The target was a bacterial protein containing a DUF3247 domain, and the sequence used may represent only one domain of it. The site considered here spanned helices, strands and connecting loops, with a patch of leucine and alanine side chains alongside a region rich in aspartate and arginine. The binder was an antibody Fv, made of a VH and a VL chain.

Target sequence: MDNVTAYAALVREMDALRQAPAQALLARVDGPAQVCVLERDDGPLELEIHVRWHDAGRTALRLEGHARGGSTWSHEHLQETLVLPLKDLK

Starting design: VH: QVQLVQSGAEVKKPGASVKVSCKGSGYNIAYYFTHWVRQAPGQRLEWIGEILAVYDFSKYNQKFKGRVTLTVDISASTAYMELSSLRSEDTAVYYCARLFDENGKEIWGQGTLVTVSS VL: DVVMTQSPLSLPVTPGEPASISCRSSQSLLRGGDPEKLNWYLQKPGQSPQLLIYGVSNRVSGVPDRFSGSGSGTDFTLKISRVEAEDVGVYYCMQGWYSPLTFGQGTKVEIK

Predicted complex (target, then binder):
């Protein structure tokens, strides 16, 4: 799997989520992850995005993204994090 | 100095409503969650819900679904908890709190005793 | 709801002796690389709860170092190395990861 293409897909989905209204993001904290499966020539790419509190003081959210290939002979796991201060939500 | 000061004790009959106030000082209440927690006599602490006024966001313990409403008057720096359809088992001390500080500096109100009796 | 279970519920101690309080959660508080959000509170008679330990083992500034927290996953412990008269009250654990936030039953510590 092309890691550049998989990472770009992960970042694109995380950026779309970052643009969501504050109420939608806050409602998802500690809820089910957003899961998206993209079909690819070398197997499915699973994107999994969590919304979590970034800090103990709950002043920022953390979007935590994972991209995993489903290959039976290769296991690749890409991660990315976006920190969203509460004052910056939409 | 950051503090939370609550309204005084209340005595209510079953079926009535109560509205407890929680005045925050020393910080901008709009940008912090205000939590509400209660404690019936001899019982454990029980989380009621939370509100973040800047985004008009609230979350409630489903146990209280439909009976509790949390609000904040930002200009008065005051959070409110209203509990309706009161029952005798709602007799408790009600606390407001600002929880989850990075440095462990949680702020609790002094508590408000609500007594529900016929 | 995550159920928090404390043991013992009553703990009479002789001044100067150690005390140990157990707290168990009905599901793991481990979440990704984040520290468990497991807090310990002391409620003295007629007072609001007072945070002692946050994040399993972090002592709040001004809390004496005779208080310590430990544990991971589902099993957590608060220890008082030498109990003093001012330590009397009810101790609660609380988990802060899952909604609703939930507290243990409390452990009443008293001098015998």
């Amino acid at each position: 799997m092309d890691n550049v293409t998989a990472y770009a897909a992960l970042v694109r989905e995380m950026d779309a989520l970052r643009q969501a209204p504050a109420q939608a993001l806050l409602a998802r904290v500690d809820g089910p992850a957003q899961v998206c499966v993209l079909e690819r020539d070398d197997g499915p790419l699973e994107l999994e995005i969590h919304v979590r509190w970034h800090d103990a003081g709950r002043t920022a959210l953390r979007l935590e993204g994972h991209a995993r290939g489903g290959s039976t002979w290769s296991h690749e796991h890409l991660q990315e994090t976006l920190v969203l201060p509460l004052k910056d939500l939409k | 100095q950051v503090q939370l000061v609550q309204s005084g004790a209340e005595v209510k009959k079953p079926g009535a409503s109560v509205k407890v106030s929680c005045k925050g000082s020393g910080y901008n209440i709009a940008y912090y969650f205000t939590h509400w927690v209660r404690q019936a006599p001899g019982q454990r602490l029980e989380w009621i819900g939370e509100i973040l006024a800047v985004y008009d966001f609230s979350k409630y313990n489903q146990k209280f679904k439909g009976r509790v409403t949390l609000t904040v008057d930002i200009s008065a720096s005051t959070a409110y908890m209203e509990l309706s359809s009161l029952r005798s088992e709602d007799t408790a001390v009600y606390y407001c709190a600002r929880l989850f500080d990075e440095n462990g500096k949680e702020i609790w109100g002094q508590g408000t005793l609500v007594t529900v009796s016929s | 709801d995550v159920v928090m279970t404390q043991s013992p519920l009553s703990l009479p101690v002789t001044p100067g002796e150690p005390a140990s309080i157990s707290c168990r959660s009905s599901q793991s508080l481990l979440r990704g690389g984040d520290p468990e959000k497991l807090n310990w509170y002391l409620q003295k008679p007629g007072q609001s709860p007072q945070l002692l330990i946050y994040g399993v083992s972090n002592r709040v500034s001004g809390v004496p170092d005779r208080f310590s927290g430990s544990g991971s996953g589902t099993d957590f412990t608060l220890k008082i190395s030498r109990v003093e008269a001012e330590d009397v009250g009810v101790y609660y654990c609380m988990q802060g990861w899952y909604s609703p936030l939930t507290f243990g039953q409390g452990t009443k510590v008293e001098i015998k």

Every structure described here, like every gain or loss of binding, was a computational estimate rather than a measurement. Residues are numbered sequentially along each chain, not by an antibody scheme, and those without a VH or VL label belong to the target. Each mutant was built on, and compared with, the current lead, meaning the best design so far. At first this was the starting design, which could not be placed on the target with confidence.

The binder with VH F100->P in CDR-H3 and VL K37->R in CDR-L1 was predicted to bind less avidly than the starting design. Proline removed an aromatic ring and restricted the backbone, whereas arginine preserved a positive charge. Neither design had a reliable pose, so contacts could not explain the difference.

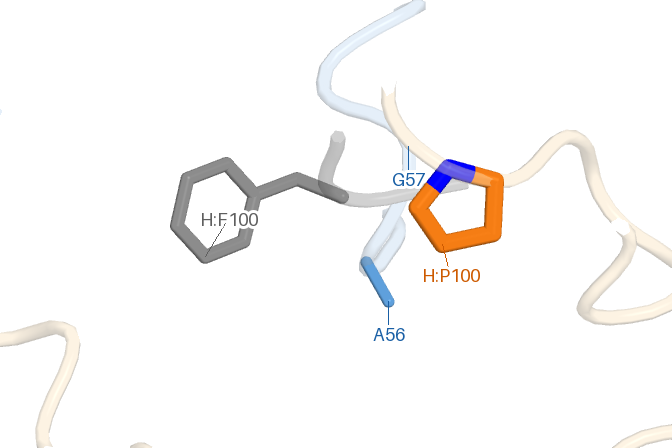
VH F100->P near target A56 and G57, with the earlier binder overlaid on the new pose, the old side chain in gray, the new one in orange and target residues in blue. Dashes in these pictures mark polar contacts in a single prediction; only those that persist from model to model count as bonds in the text.

With VH Y31->D in CDR-H1 and VH V54->L in CDR-H2, the target was expected to find the binder a far tighter partner. A credible pose now emerged, although VH D31 only grazed target L86 and VH L54 made no lasting contact. These sparse contacts did not account for so large a gain, and neither substitution could be credited alone. Both were carried forward into the current lead.

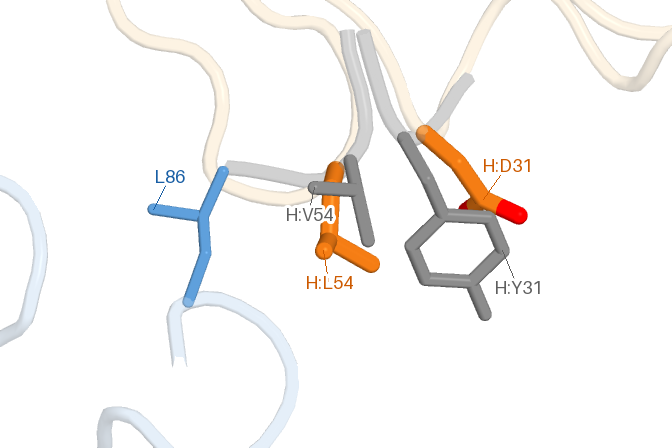
VH Y31->D and VH V54->L, shown with target L86.

Set against the current lead, the mutant carrying VH F100->L and VL R31->P was computed to bind far more weakly. The ring of VH F100 had rested against target R58. In CDR-L1, VL R31 had lain against target D30 and hydrogen-bonded to its backbone, despite the nearby positive charge of target R52. The mutant had no dependable pose, perhaps because leucine offered arginine no aromatic face, or because proline could not donate a hydrogen bond.

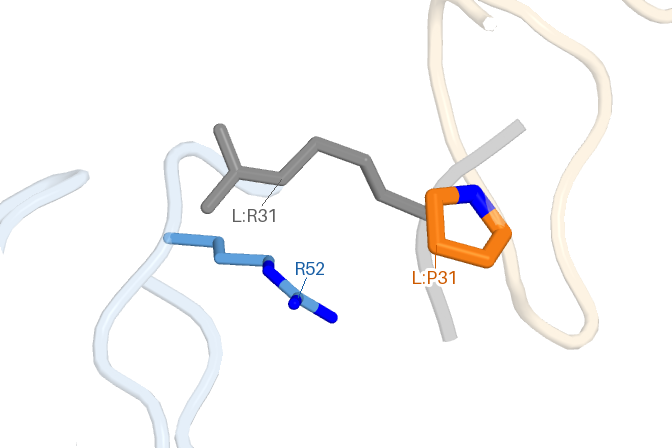
VL R31->P near target R52, with the earlier binder overlaid on the new pose.

The binder with VH L54->K and VL W97->L was predicted to bind much less avidly than the current lead. VH L54 had made no persistent contact, while VL W97, in CDR-L3, had covered target D30 and R52. One substitution added a charge and the other removed a broad ring, but without a trustworthy model of the new complex their effects could not be separated.

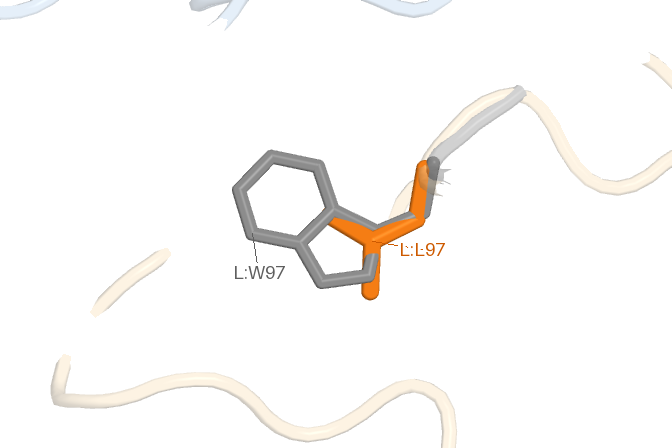
VL W97->L, with the earlier binder overlaid on the new pose and no target residue near enough to draw.

With VH Y55->F and VL R31->Y, the target was expected to find the binder a far looser partner. VH Y55, in CDR-H2, had nestled among target A22, L26, L86 and L89. It had also hydrogen-bonded to the backbone of L86, K87 and L89 and, through its own backbone, to Q23. Phenylalanine kept the ring but lacked the hydroxyl, a plausible reason why the pose became uncertain. Replacing the VL arginine that had engaged target D30 may also have contributed.

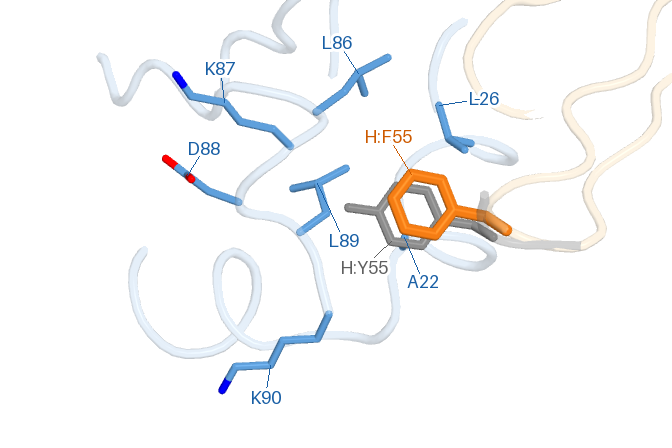
VH Y55->F among target A22, L26 and L86 through K90.

Against the current lead, the single mutant VH F57->W was computed to bind far more weakly. This CDR-H2 phenylalanine had lain against the helical target residues L26 and A27, and with tryptophan the binder could no longer be placed reliably. Since both side chains were aromatic, the larger size or different shape of the indole was the likely difficulty.

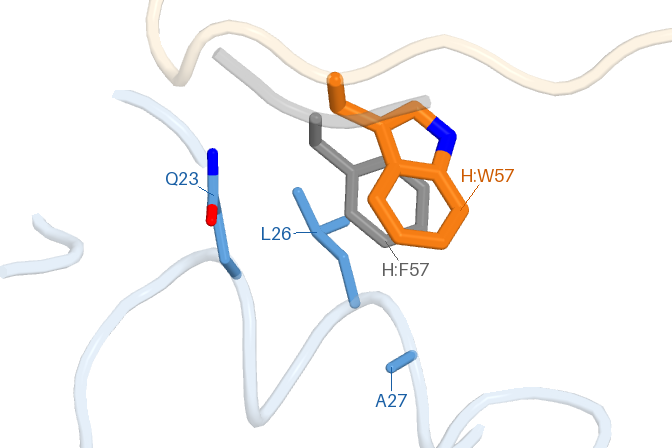
VH F57->W beside target Q23, L26 and A27.

The binder with VH F100->Q and VH E102->N, both in CDR-H3, was predicted to bind much less avidly than the current lead. VH E102 had sat near the like charge of target D55, so a neutral amide might have eased repulsion. Glutamine, however, removed the ring that had met target R58. No convincing pose remained, and any electrostatic relief was apparently outweighed.

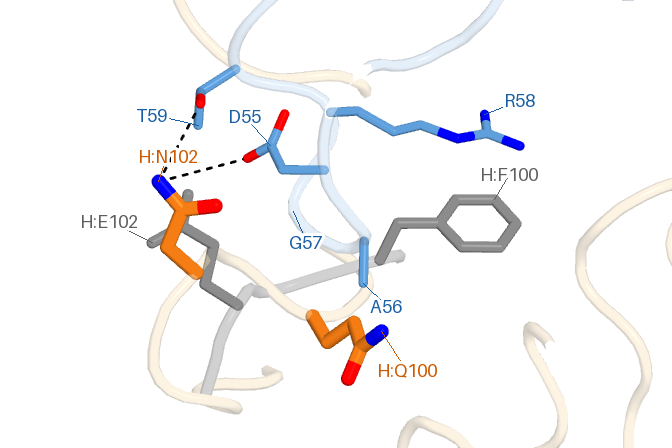
VH F100->Q and VH E102->N beside target D55 through T59.

With VH E50->Y in CDR-H2 and VH F100->Y, the target was expected to find the binder a much looser partner. Both original residues had been near target R58, the glutamate brushing it and the phenylalanine pressed against it. The mutant's placement was unresolved. Lost negative charge or added bulk around the arginine could have been responsible.

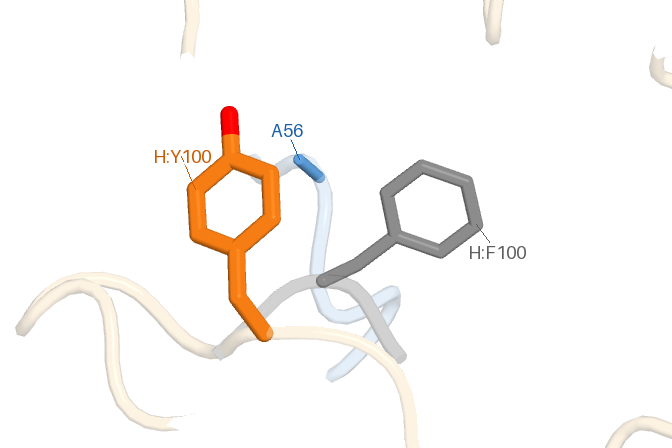
VH F100->Y near target A56, with the earlier binder overlaid on the new pose.

Compared with the current lead, the mutant combining VH D31->V and VH L52->E was computed to bind far more weakly. VH L52, in CDR-H2, had made a nonpolar contact with target L86, which VH D31 had only skimmed. A carboxylate would be a poor neighbour for that leucine, although the paired substitutions and the lack of a firm pose left this an inference.

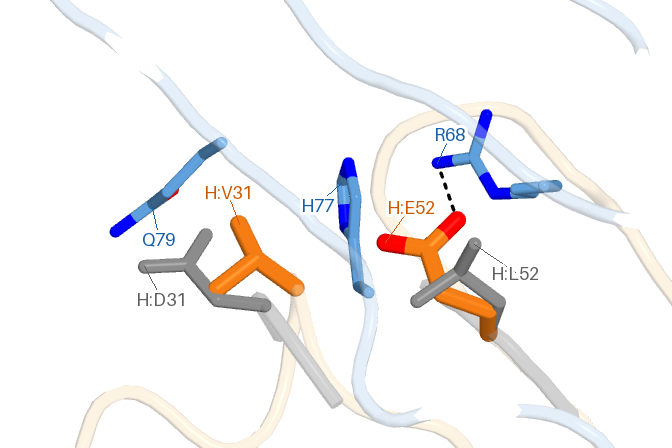
VH D31->V and VH L52->E with target R68, H77 and Q79, the earlier binder overlaid on the new pose.

The binder with VL G32->P and VL W97->L was predicted to bind more avidly than the current lead. VL P32 touched target R52 only lightly, as the glycine had. VL L97 gave up the tryptophan's packing on target D30 and R52, merely grazing D30, while VL R31 settled against R52 and lost its hydrogen bond to the D30 backbone. The contacts showed no obvious net gain, but proline may have helped by stiffening CDR-L1. Both substitutions were carried forward. VL W97->L had fared badly alongside VH L54->K, a reminder that a pair's result need not describe each member.

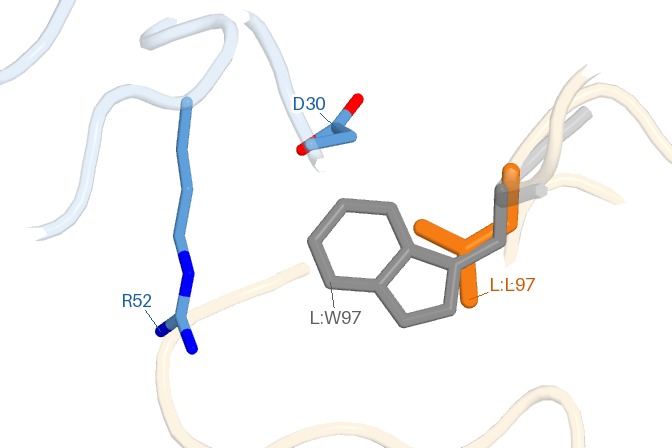
VL W97->L beside target D30 and R52.

With VH D101->T in CDR-H3, the target was expected to find the binder a tighter partner. The aspartate had just reached target G57, and the threonine lightly touched both A56 and G57. Elsewhere, VL R31 and VL L97 closed onto target D30. Removing a negative charge near the loop bearing target D55 may have let the Fv sit more snugly. This mutant became the current lead.

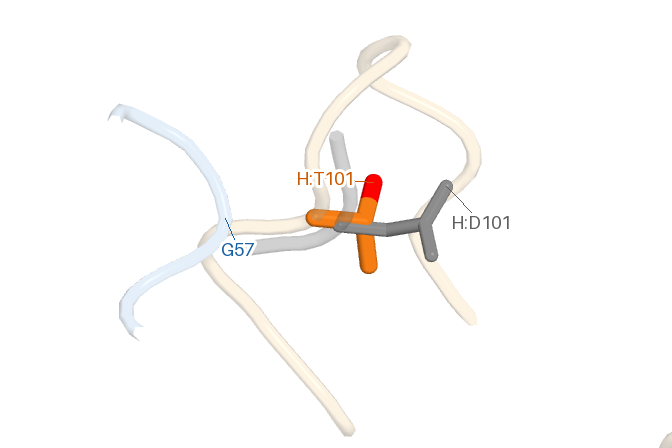
VH D101->T beside target G57.

Against that lead, the mutant with VH E102->L and VL K37->H was computed to bind far more weakly. Although close to target D55, VH E102 had hydrogen-bonded to the backbone of G57, and leucine replaced this bond with packing on G57 and T59. VL H37 lay against target A56, whereas the lysine had brushed D30 and R58. Meanwhile, VH L52 lost its packing on target L86, as did VL R31 and VL L97 on D30. The new local contacts apparently did not repay these losses.

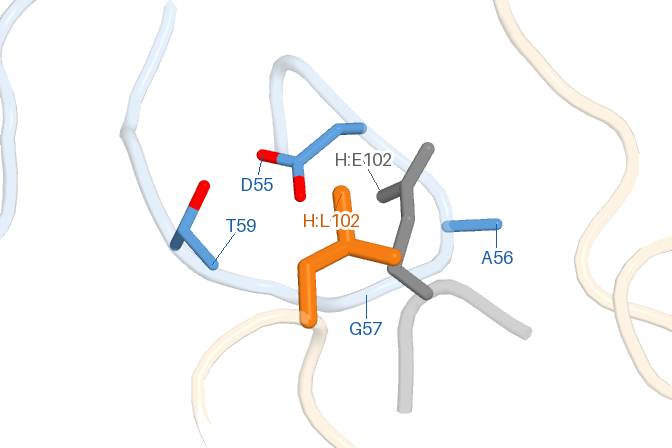
VH E102->L beside target D55, A56, G57 and T59.

The binder with VH Y55->E was predicted to bind much less avidly than the current lead. Glutamate still lay against target A22, L26 and L89, but the hydrogen bonds to Q23 and to the backbone of L86, K87 and L89 were gone. Packing on target L86 also passed from VH L52 to VH L54. Occupying this pocket thus seemed insufficient: the hydrogen bonds probably mattered, as did the cost of placing a charge among nonpolar groups.

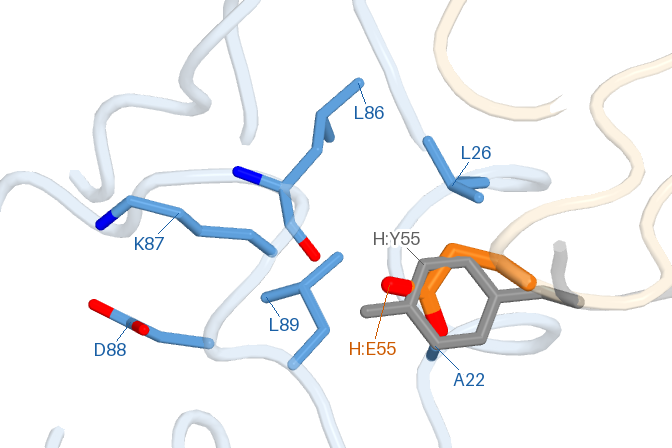
VH Y55->E among target A22, L26 and L86 through L89.

With VL P32->Y and VL L97->V, the target was expected to find the binder a looser partner. VL Y32 kept the backbone hydrogen bond that the proline by then made to target R52, and added packing on H66 and Q79 and a hydrogen bond to Q79. The shorter VL V97 scarcely reached target D30, on which the leucine had rested. The extra contacts may have been outweighed by that loss or by a more flexible CDR-L1.

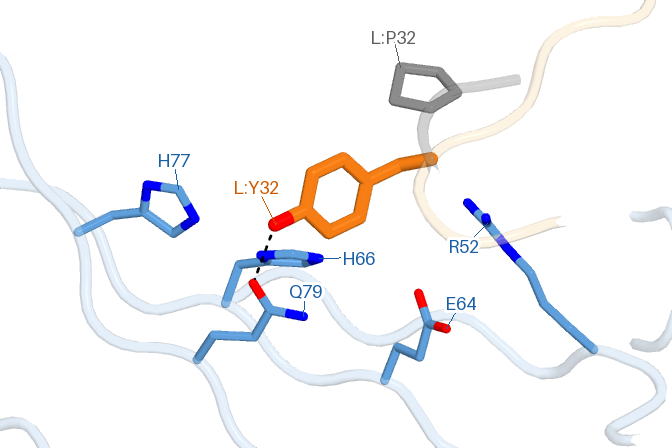
VL P32->Y with target R52, E64, H66, H77 and Q79.

Relative to the current lead, the mutant with VH K59->I in CDR-H2 and VL D34->E in CDR-L1 was computed to bind more weakly. Isoleucine lost the lysine's faint contacts with target L26, A27 and V29. VL E34 preserved the aspartate's salt bridge to target R62 and remained near D30, but also approached E64, possibly adding repulsion. VH L52 no longer packed against target L86, and VH Y55 lost its bond to the K87 backbone, so the cost may have been spread across the interface.

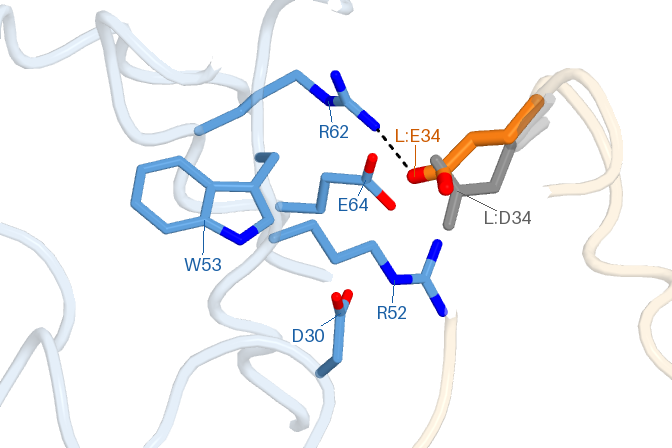
VL D34->E with target D30, R52, W53, R62 and E64.

The binder with VH F100->S and VL L97->V was predicted to bind far less avidly than the current lead. Serine gave up the contact with target R58 and only skimmed G57 and T59, while valine again made little contact with D30. The pose shifted, so that VH F33 and VH H35 met target R58 and VH E50 formed a salt bridge with it. This apparently failed to compensate, for VH F57 also left target A27, and the hydrogen bonds from VH Y55 to the K87 backbone and from VH E102 to the G57 backbone were lost.

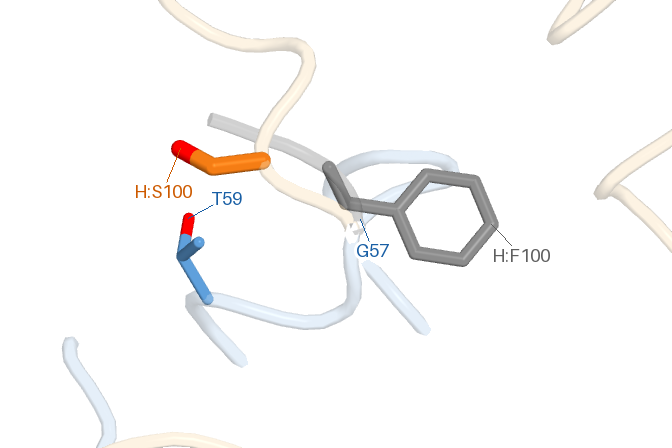
VH F100->S near target G57 and T59, with the earlier binder overlaid on the new pose.

With VH F100->Q alone, the target was expected to find the binder a far looser partner. The phenylalanine had lain against target R58, and the mutant could not be placed with any assurance. Here the position was tested in isolation, and the result suggested that a flexible polar amide could not replace a flat ring against arginine.

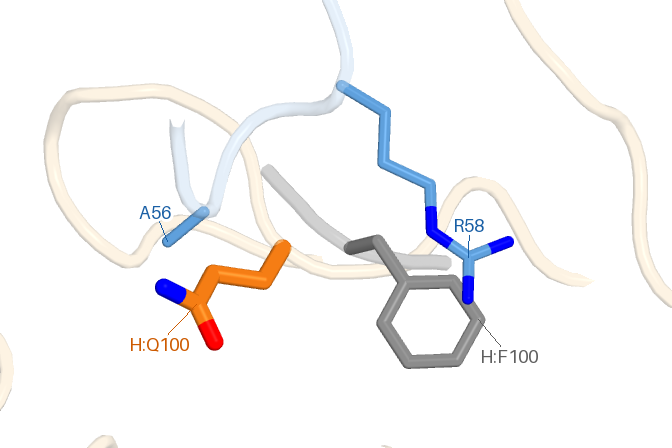
VH F100->Q beside target A56 and R58.

The best design overall carried VH Y31->D, VH V54->L, VH D101->T, VL G32->P and VL W97->L. It was predicted to bind far better than the starting design, although confidence in its modelled interface was only moderate.

Final design: VH: QVQLVQSGAEVKKPGASVKVSCKGSGYNIADYFTHWVRQAPGQRLEWIGEILALYDFSKYNQKFKGRVTLTVDISASTAYMELSSLRSEDTAVYYCARLFTENGKEIWGQGTLVTVSS VL: DVVMTQSPLSLPVTPGEPASISCRSSQSLLRPGDPEKLNWYLQKPGQSPQLLIYGVSNRVSGVPDRFSGSGSGTDFTLKISRVEAEDVGVYYCMQGLYSPLTFGQGTKVEIK

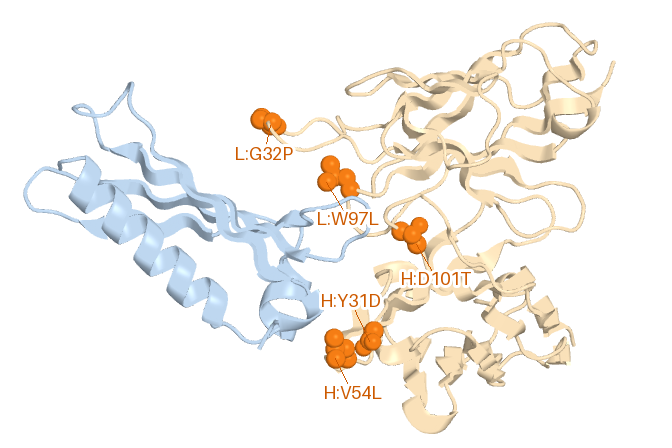
The whole final complex, with the target in pale blue, the binder in pale orange and side chains that differ from the start as orange spheres.

The predictions favored a binder that met the target's nonpolar patch with CDR-H2. This meant tyrosine at VH 55 for both packing and hydrogen bonds to the target backbone, phenylalanine at VH 57 against L26 and A27, and leucine at VH 52 against L86. At the target loop from D55 to R58, they favored phenylalanine at VH 100, threonine over aspartate at VH 101, and a VH E102 that bonded to the G57 backbone. Around target D30, R52 and R62, the preferred set was VL R31, VL P32, VL D34 and VL L97, supplying two salt bridges, a backbone hydrogen bond and close packing. The evidence for these VL positions, VH 52 and VH 102 came only from paired substitutions, as did that for keeping VH D31 and VH L54, which made little contact.

The clearest things to avoid were glutamate at VH 55, tryptophan at VH 57 and glutamine at VH 100, and no mutant that replaced VH F100 was predicted to match its lead. More broadly, the predictions did not favor new local contacts when established ones were lost along the way.